Tuning a minibinder against a ubiquitin-like domain

The target is a ubiquitin-like domain-containing protein from the mimosoid clade.

Target sequence: MGEDEELALHSRSQSSETYRKQLALSPMDRVPEYPSIIVKVASQDGRKLSFRIKRDTELIKLLLVFCERKEVSYRYMRFLYHGRRIRGKQTPRHLNMKDGDEIDAMTEQGGGAPSSGCCS

Starting minibinder: PPPFELEIYAPNRDKPPFEPGDGPVDIAFNEDEDGRYTLGIYLDKDASEEEVREIVEAAREAVSKYASGEIRVTVRRGENFVNIYINYTAAQ

This is the structural model for those sequences.
């Protein structure tokens, strides 16, 4: 709308992206919308992990998966999308996330990472 | 009816060979380390042993289309999920 003119949103970006998708999705590639997107979780050190998640799956599940894979406690982490903390039952659909979007993973101040040997 | 549908495409460095569909798999990833792939599948922590077995069998079968050599499967029940890892080497 404001991005002009209503070509259904950010017309410039969407027009270009839609055009490329239609070229790639010529008649034999025409498929329904994917029910999932790729979401990257970026650590403060710049490393990113990529996950595929359904648009209606609660993001808390993804954040817990990230924590398990990184062997950190969710309680010591803070996750931001566009500068806002992810809370509650938010999903990629609720946040209007796009394929390839990033979530920033940050440690909470003061505690640092949990001790790697504390579970022994 | 089958417990879930698993869609997989050929291994690709830019795309995972597995994509969650409408079935019970909400989150997955694929990693490629020099042609050695890890497919990660995360199920609800309350998934039954039968459900886990069916998903493992479906995932193993789907991966076999793209794998050469051994396919190793590891299942661990974590605090929040049942974690299923499938390690394989991609066929040419």
């Amino acid at each position: 709308m404001g991005e002009d003119e209503e070509l259904a949103l950010h017309s410039r970006s969407q027009s270009s992206e839609t055009y490329r998708k239609q070229l790639a999705l010529s008649p034999m590639d025409r498929v329904p919308e994917y029910p999932s997107i790729i979401v990257k979780v970026a650590s403060q050190d710049g490393r990113k992990l990529s996950f595929r998640i359904k648009r209606d799956t609660e993001l808390i599940k993804l954040l817990l998966v990230f924590c398990e894979r990184k062997e950190v406690s969710y309680r010591y982490m803070r996750f931001l999308y566009h500068g806002r903390r992810i809370r509650g039952k938010q999903t990629p659909r609720h946040l209007n996330m796009k394929d390839g979007d990033e979530i920033d993973a940050m440690t909470e101040q003061g505690g640092g990472a949990p001790s790697s040997g504390c579970c022994s | 009816p089958p417990p879930f549908e698993l869609e997989i495409y050929a291994p690709n460095r830019d795309k995972p060979p597995f994509e969650p569909g409408d079935g019970p798999v909400d989150i997955a990833f694929n990693e490629d380390e020099d042609g050695r792939y890890t497919l990660g599948i995360y199920l609800d922590k309350d998934a039954s042993e039968e459900e886990v077995r069916e998903i493992v069998e479906a995932a193993r079968e789907a991966v076999s289309k793209y794998a050469s050599g051994e396919i190793r499967v590891t299942v661990r029940r974590g605090e929040n999920f049942v974690n299923i890892y499938i390690n394989y080497t991609a066929a040419q």

Every structure and every shift in binding described here is a computed prediction, and none has been checked by measurement.

The first mutant changes E to H at position 31 and F to H at position 81. Here's the deal: it is predicted to bind worse than the starting design, which remains the current lead. The binder's E31, on its first strand, forms a salt bridge with the target's R69, while F81, on its fourth strand, rests against the target's helix at L64, V65 and E68. With two histidines, the binder finds no reliable placement. Losing either the negative charge or the nonpolar ring could be responsible.

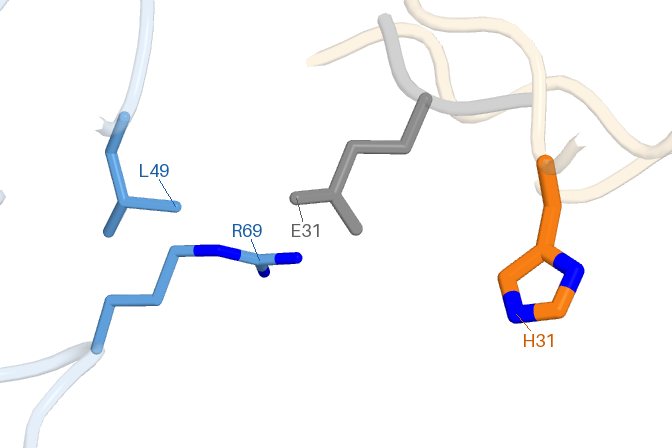
E to H at position 31 near the target's L49 and R69, with the old side chain in gray, the new one in orange and target residues in blue. Here and below, any dashes link polar atoms that lie close in one sampled model; a bond that most other predictions lack is treated as absent in the text.

Next is F to Q at position 29, and the predicted call is worse. The binder's F29, also on the first strand, lies against the target's F51 and R69. With glutamine, the model cannot settle on a complex. A polar amide is probably a poor partner for the ring of F51.

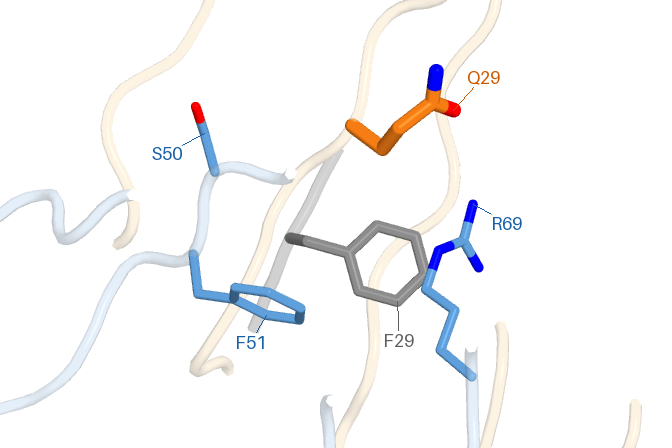
F to Q at position 29, with the target's S50, F51 and R69.

Modeling suggests that, with V to M at position 25 and E to Q at position 31, the binder loses affinity. Its V25 sits in a loop and only grazes the target's K54, whereas E31 has the salt bridge to R69. The mutant's position on the target is uncertain. Removing the charge is a plausible cause, though the methionine may contribute.

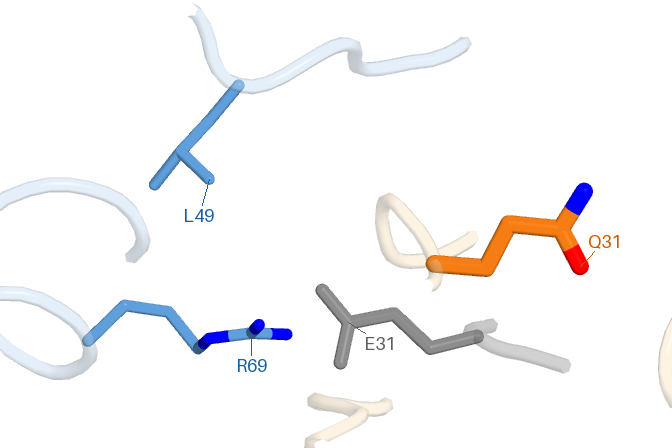
E to Q at position 31, with the target's L49 and R69.

Introduced together, F to M at position 29 and F to L at position 81 are a predicted improvement, and this mutant becomes the current lead. M29 keeps the contacts with the target's F51 and R69. L81 leaves L64, V65 and E68 to lean on the target's K61. Elsewhere, the binder's E19 loses a hydrogen bond to S36, and its I27 loses touch with V65. Smaller nonpolar side chains may fit more comfortably, but this mutant alone cannot say which change matters.

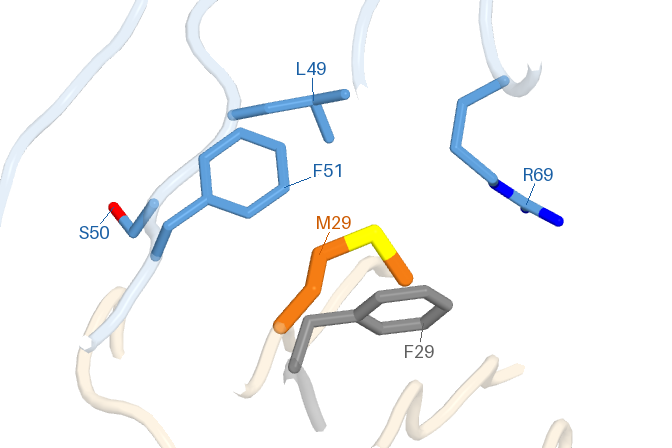
F to M at position 29, with the target's L49, S50, F51 and R69.

With M back to F at position 29, predicted binding comes out weaker than for the current lead. Phenylalanine reaches the same target residues, F51 and R69, but the binder shifts. Since L81 stays put, this isolates a benefit of methionine. The site seems to prefer a side chain that is both nonpolar and flexible, which would account for glutamine as well.

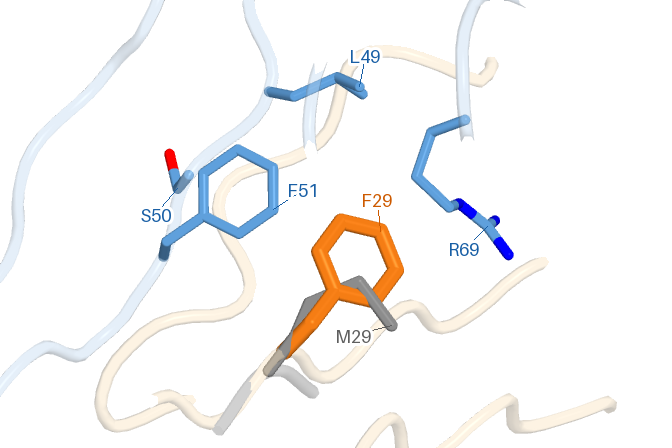
M to F at position 29, with the target's L49, S50, F51 and R69.

Once G becomes R at position 78, the binder is expected to grip the target more tightly, and the current lead takes up this change. The loop glycine has no lasting contact, while arginine reaches out to form a salt bridge with E68 on the target's helix. That new charge pair apparently outweighs the loss of a salt bridge between the binder's D26 and the target's K54.

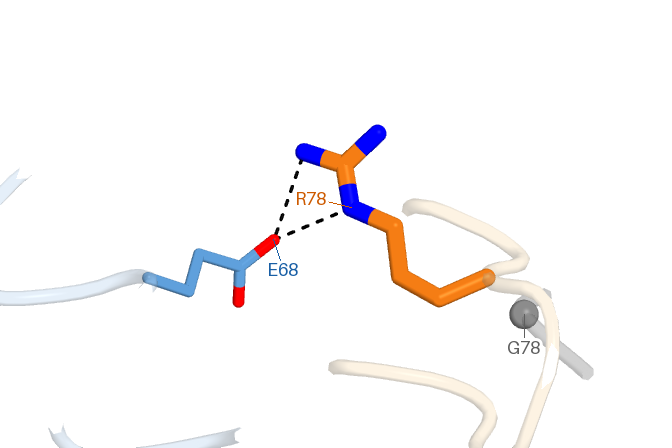
G to R at position 78, with the target's E68.

Here's the deal with N to K at position 30: the mutant is predicted to bind far worse. The binder's N30, on the first strand, only brushes the target's S50, yet lysine leaves no dependable model of the complex. So faint a contact doesn't explain the drop. One possibility is that the added positive charge is unwelcome near the target's R47, R69 and K70.

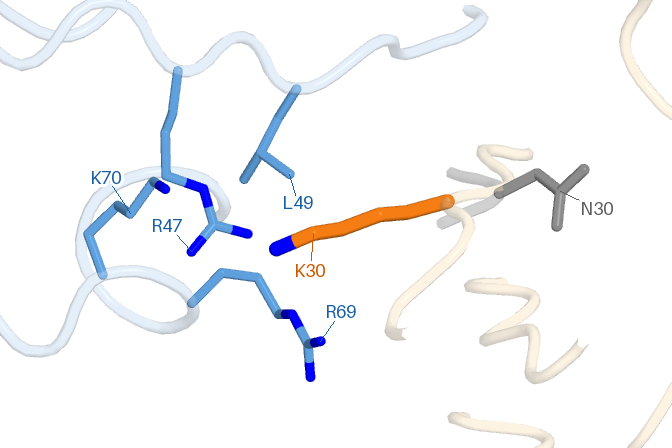
N to K at position 30, with the target's R47, L49, R69 and K70.

For I to E at position 27, the computed call is far worse. The binder's I27 nestles between the target's strand and helix, touching F51, I53, K61 and L62. With glutamate, no convincing arrangement emerges. Burying a charge among mostly nonpolar side chains is costly, and the nearby K61 apparently cannot compensate.

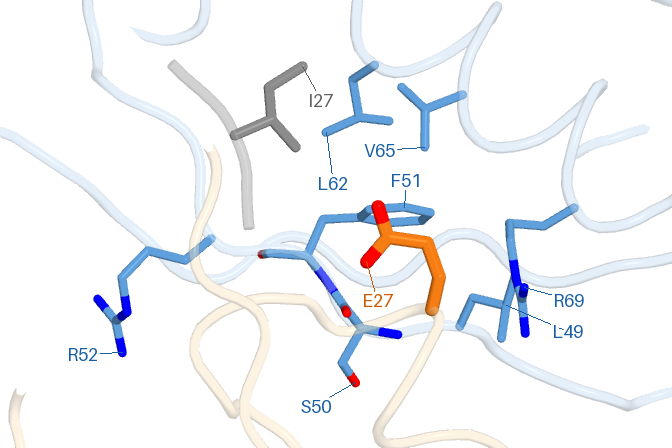
I to E at position 27, with target residues including F51, L62 and V65.

Modeling suggests that, with G to T at position 23, the binder retains about the same affinity, so the current lead keeps its glycine. Both residues hydrogen bond from this loop to the target's K54 through their backbone, which may be why a small side chain makes little difference. The binder's P20 picks up a contact with the target's S36, with no evident benefit.

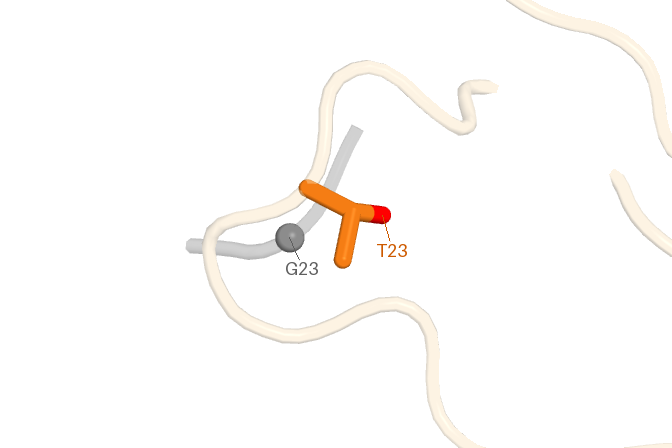
G to T at position 23, with no target residue close enough to be drawn.

Introduced into the binder, E to A at position 31 is a large predicted setback. In the current lead, E31 lies against the target's L49 as well as pairing with R69. Alanine holds on to neither, and the binder moves. Its D26 and D44 both lose salt bridges to the target's K61, and its Y85 comes away from R69. The glutamate seems to anchor contacts well beyond its own.

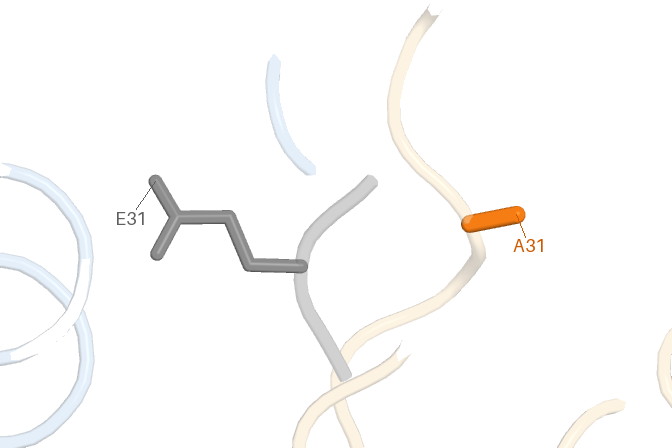
E to A at position 31, with no target residue close enough to be drawn.

With D to A at position 26, modeled binding comes out far weaker than for the current lead. The binder's D26 makes a backbone-to-backbone hydrogen bond with the target's K54, touches T57 and forms a salt bridge with K61. Alanine merely skims R52 and I53, and the binder slides. Its G23 and V25 lose their backbone bonds to K54, and its I27 leaves F51. New contacts, from the binder's I27, A28 and N30 to the target's R52, F51 and R69 respectively, don't make up for this. The aspartate probably helps keep the strand aligned.

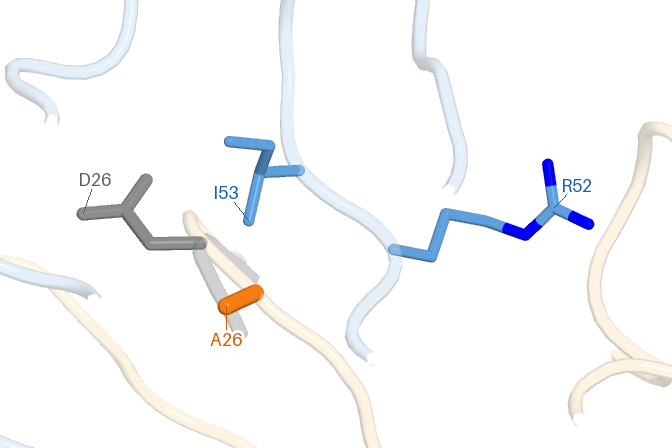
D to A at position 26, with the target's R52 and I53.

Once P becomes V at position 20 and G becomes W at position 23, the binder is expected to grip far more loosely. Its P20 has only a glancing contact with the target's P35, and its G23 has the backbone bond to K54. The mutant cannot be placed with any certainty. Tryptophan may be too bulky where threonine is tolerated, or the loop may need proline's stiffness; the two effects cannot be separated here.

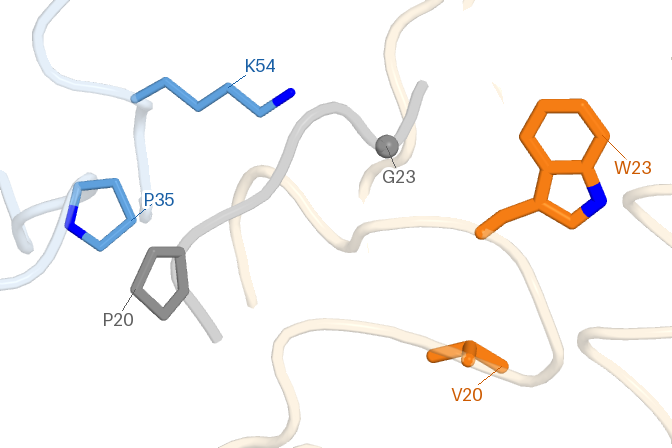
P to V at position 20 and G to W at position 23, with the target's P35 and K54.

Here's the deal with E to L at position 31: predicted binding is far worse. Leucine could in principle replace the glutamate's contact with the target's L49, but it cannot form the salt bridge with R69, and the model finds no trustworthy complex. As with alanine, the missing charge looks like the problem.

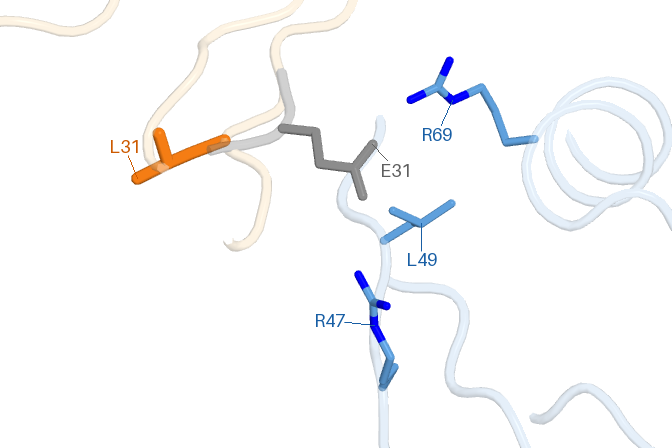
E to L at position 31, with the target's R47, L49 and R69.

For E to Q at position 31 together with T to Q at position 38, the predicted call is worse. Q31 trades the salt bridge and the L49 contact for a hydrogen bond to the target's R69. Q38, on the binder's second strand, also hydrogen bonds to R69, which threonine hardly reaches, while the binder's Y85 loses contact with that arginine. Two neutral amides seem to be an incomplete substitute for the charge pair.

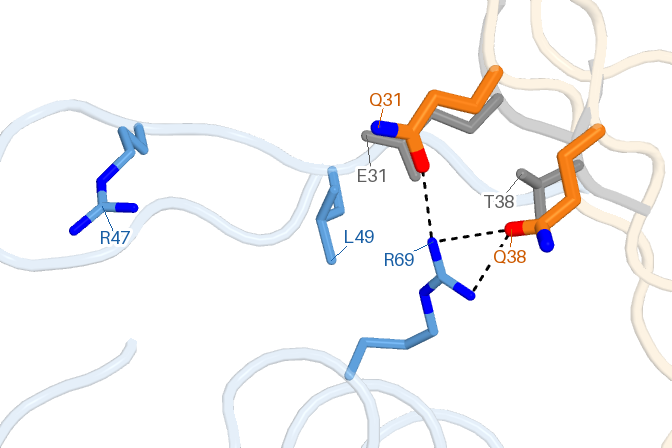
E to Q at position 31 and T to Q at position 38, with the target's R47, L49 and R69.

Modeling suggests that, with A to Y at position 28 and Y to W at position 85, the binder loses a great deal of affinity. Y28 keeps alanine's backbone bond to the target's R52 and also lies against that residue. On the fourth strand, Y85 hydrogen bonds to the target's E68 and rests on R69, whereas tryptophan only grazes R69. The binder's M29 gains a contact with L49 and its N30 a backbone bond to S50, but its V25 loses the bond to K54 and its D44 the salt bridge to K61. Either larger ring might be unsettling the fit.

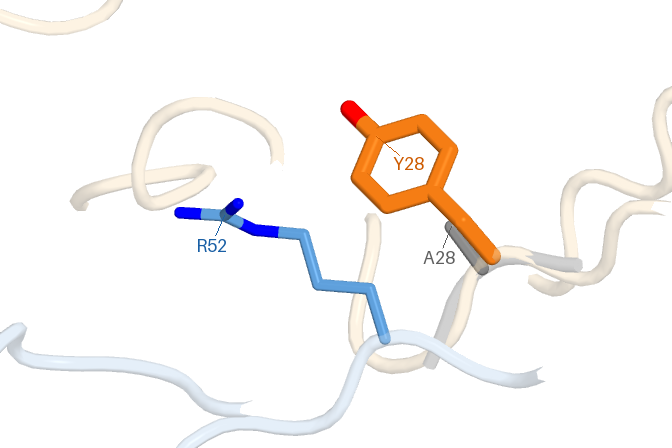
A to Y at position 28, with the target's R52.

Introduced on its own, I to M at position 27 is a predicted improvement, and it joins the current lead. The binder shifts, and M27 keeps the contacts with the target's I53, K61 and L62 while exchanging F51 for V65. Unlike glutamate, methionine preserves the nonpolar character of this spot, and its longer, unbranched chain may reach the helix more easily than isoleucine does.

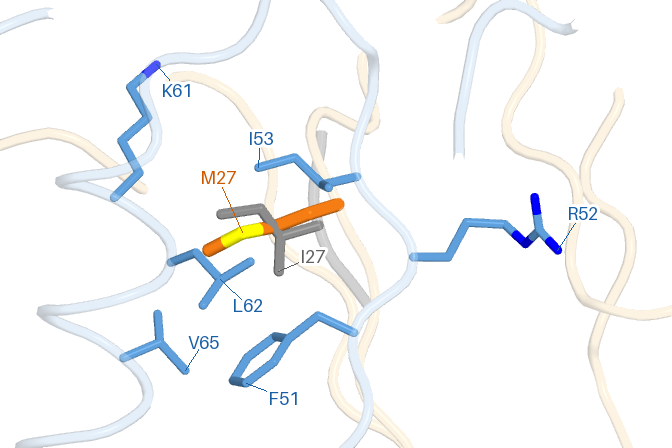
I to M at position 27, with the target's F51, R52, I53, K61, L62 and V65.

With L back to F at position 81, predicted binding comes out far weaker than for the current lead. The ring keeps leucine's contact with the target's K61 and adds V65, but the binder is displaced and its D26 loses touch with the target's T57. An extra contact is no guarantee of a better fit, and the smaller leucine probably lets the rest of the interface seat properly.

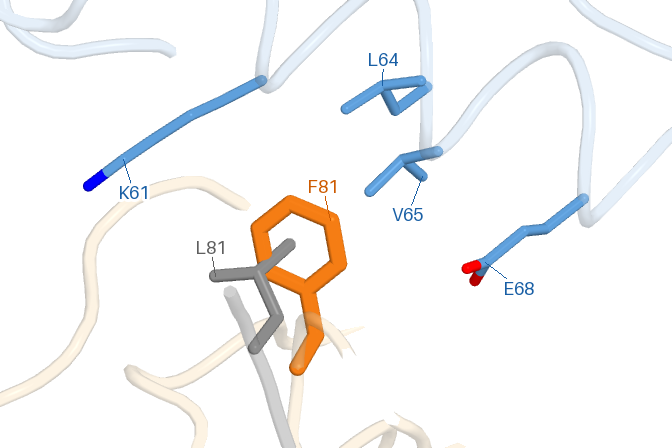
L to F at position 81, with the target's K61, L64, V65 and E68.

The best design overall carries I to M at position 27, F to M at position 29, G to R at position 78 and F to L at position 81. It is predicted to bind far better than the starting design, with a confidently modeled interface.

Final sequence: PPPFELEIYAPNRDKPPFEPGDGPVDMAMNEDEDGRYTLGIYLDKDASEEEVREIVEAAREAVSKYASGEIRVTVRRRENLVNIYINYTAAQ

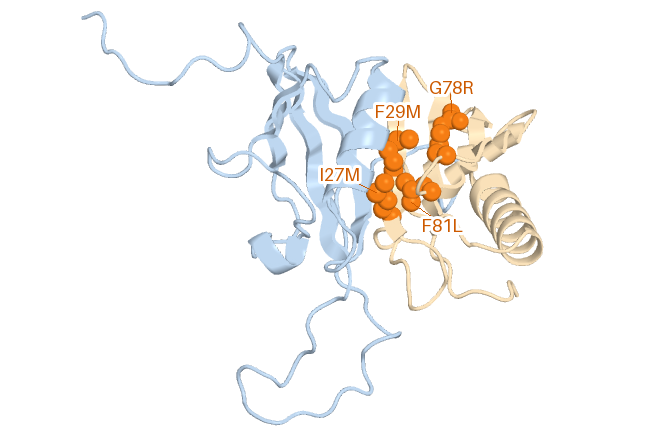
The whole final complex, with the target in pale blue, the binder in pale orange and the side chains that differ from the start as orange spheres.

For this target, the predictions favor a binder whose first strand runs alongside the target's own, with backbone bonds from positions 26 and 28 to K54 and R52, and more to K54 from the preceding loop. Flexible nonpolar side chains suit the surface between the target's strand and helix: methionine at 27 against I53, K61, L62 and V65, and methionine at 29 against L49, F51 and R69. Leucine is preferred at 81, beside K61.

Around that core, the predictions favor matching the helix's charges, with the binder's D26 facing K61, E31 facing R69 and R78 facing E68. The binder's Y42, D44, N83 and Y85 add support along the same helix, though none is tested alone. They argue against removing the acid at 26 or 31, putting glutamate at 27 or glutamine at 29, adding lysine at 30, and using phenylalanine at 29 or 81. Large rings at 23, 28 and 85 also warrant caution, although each appears only alongside another change.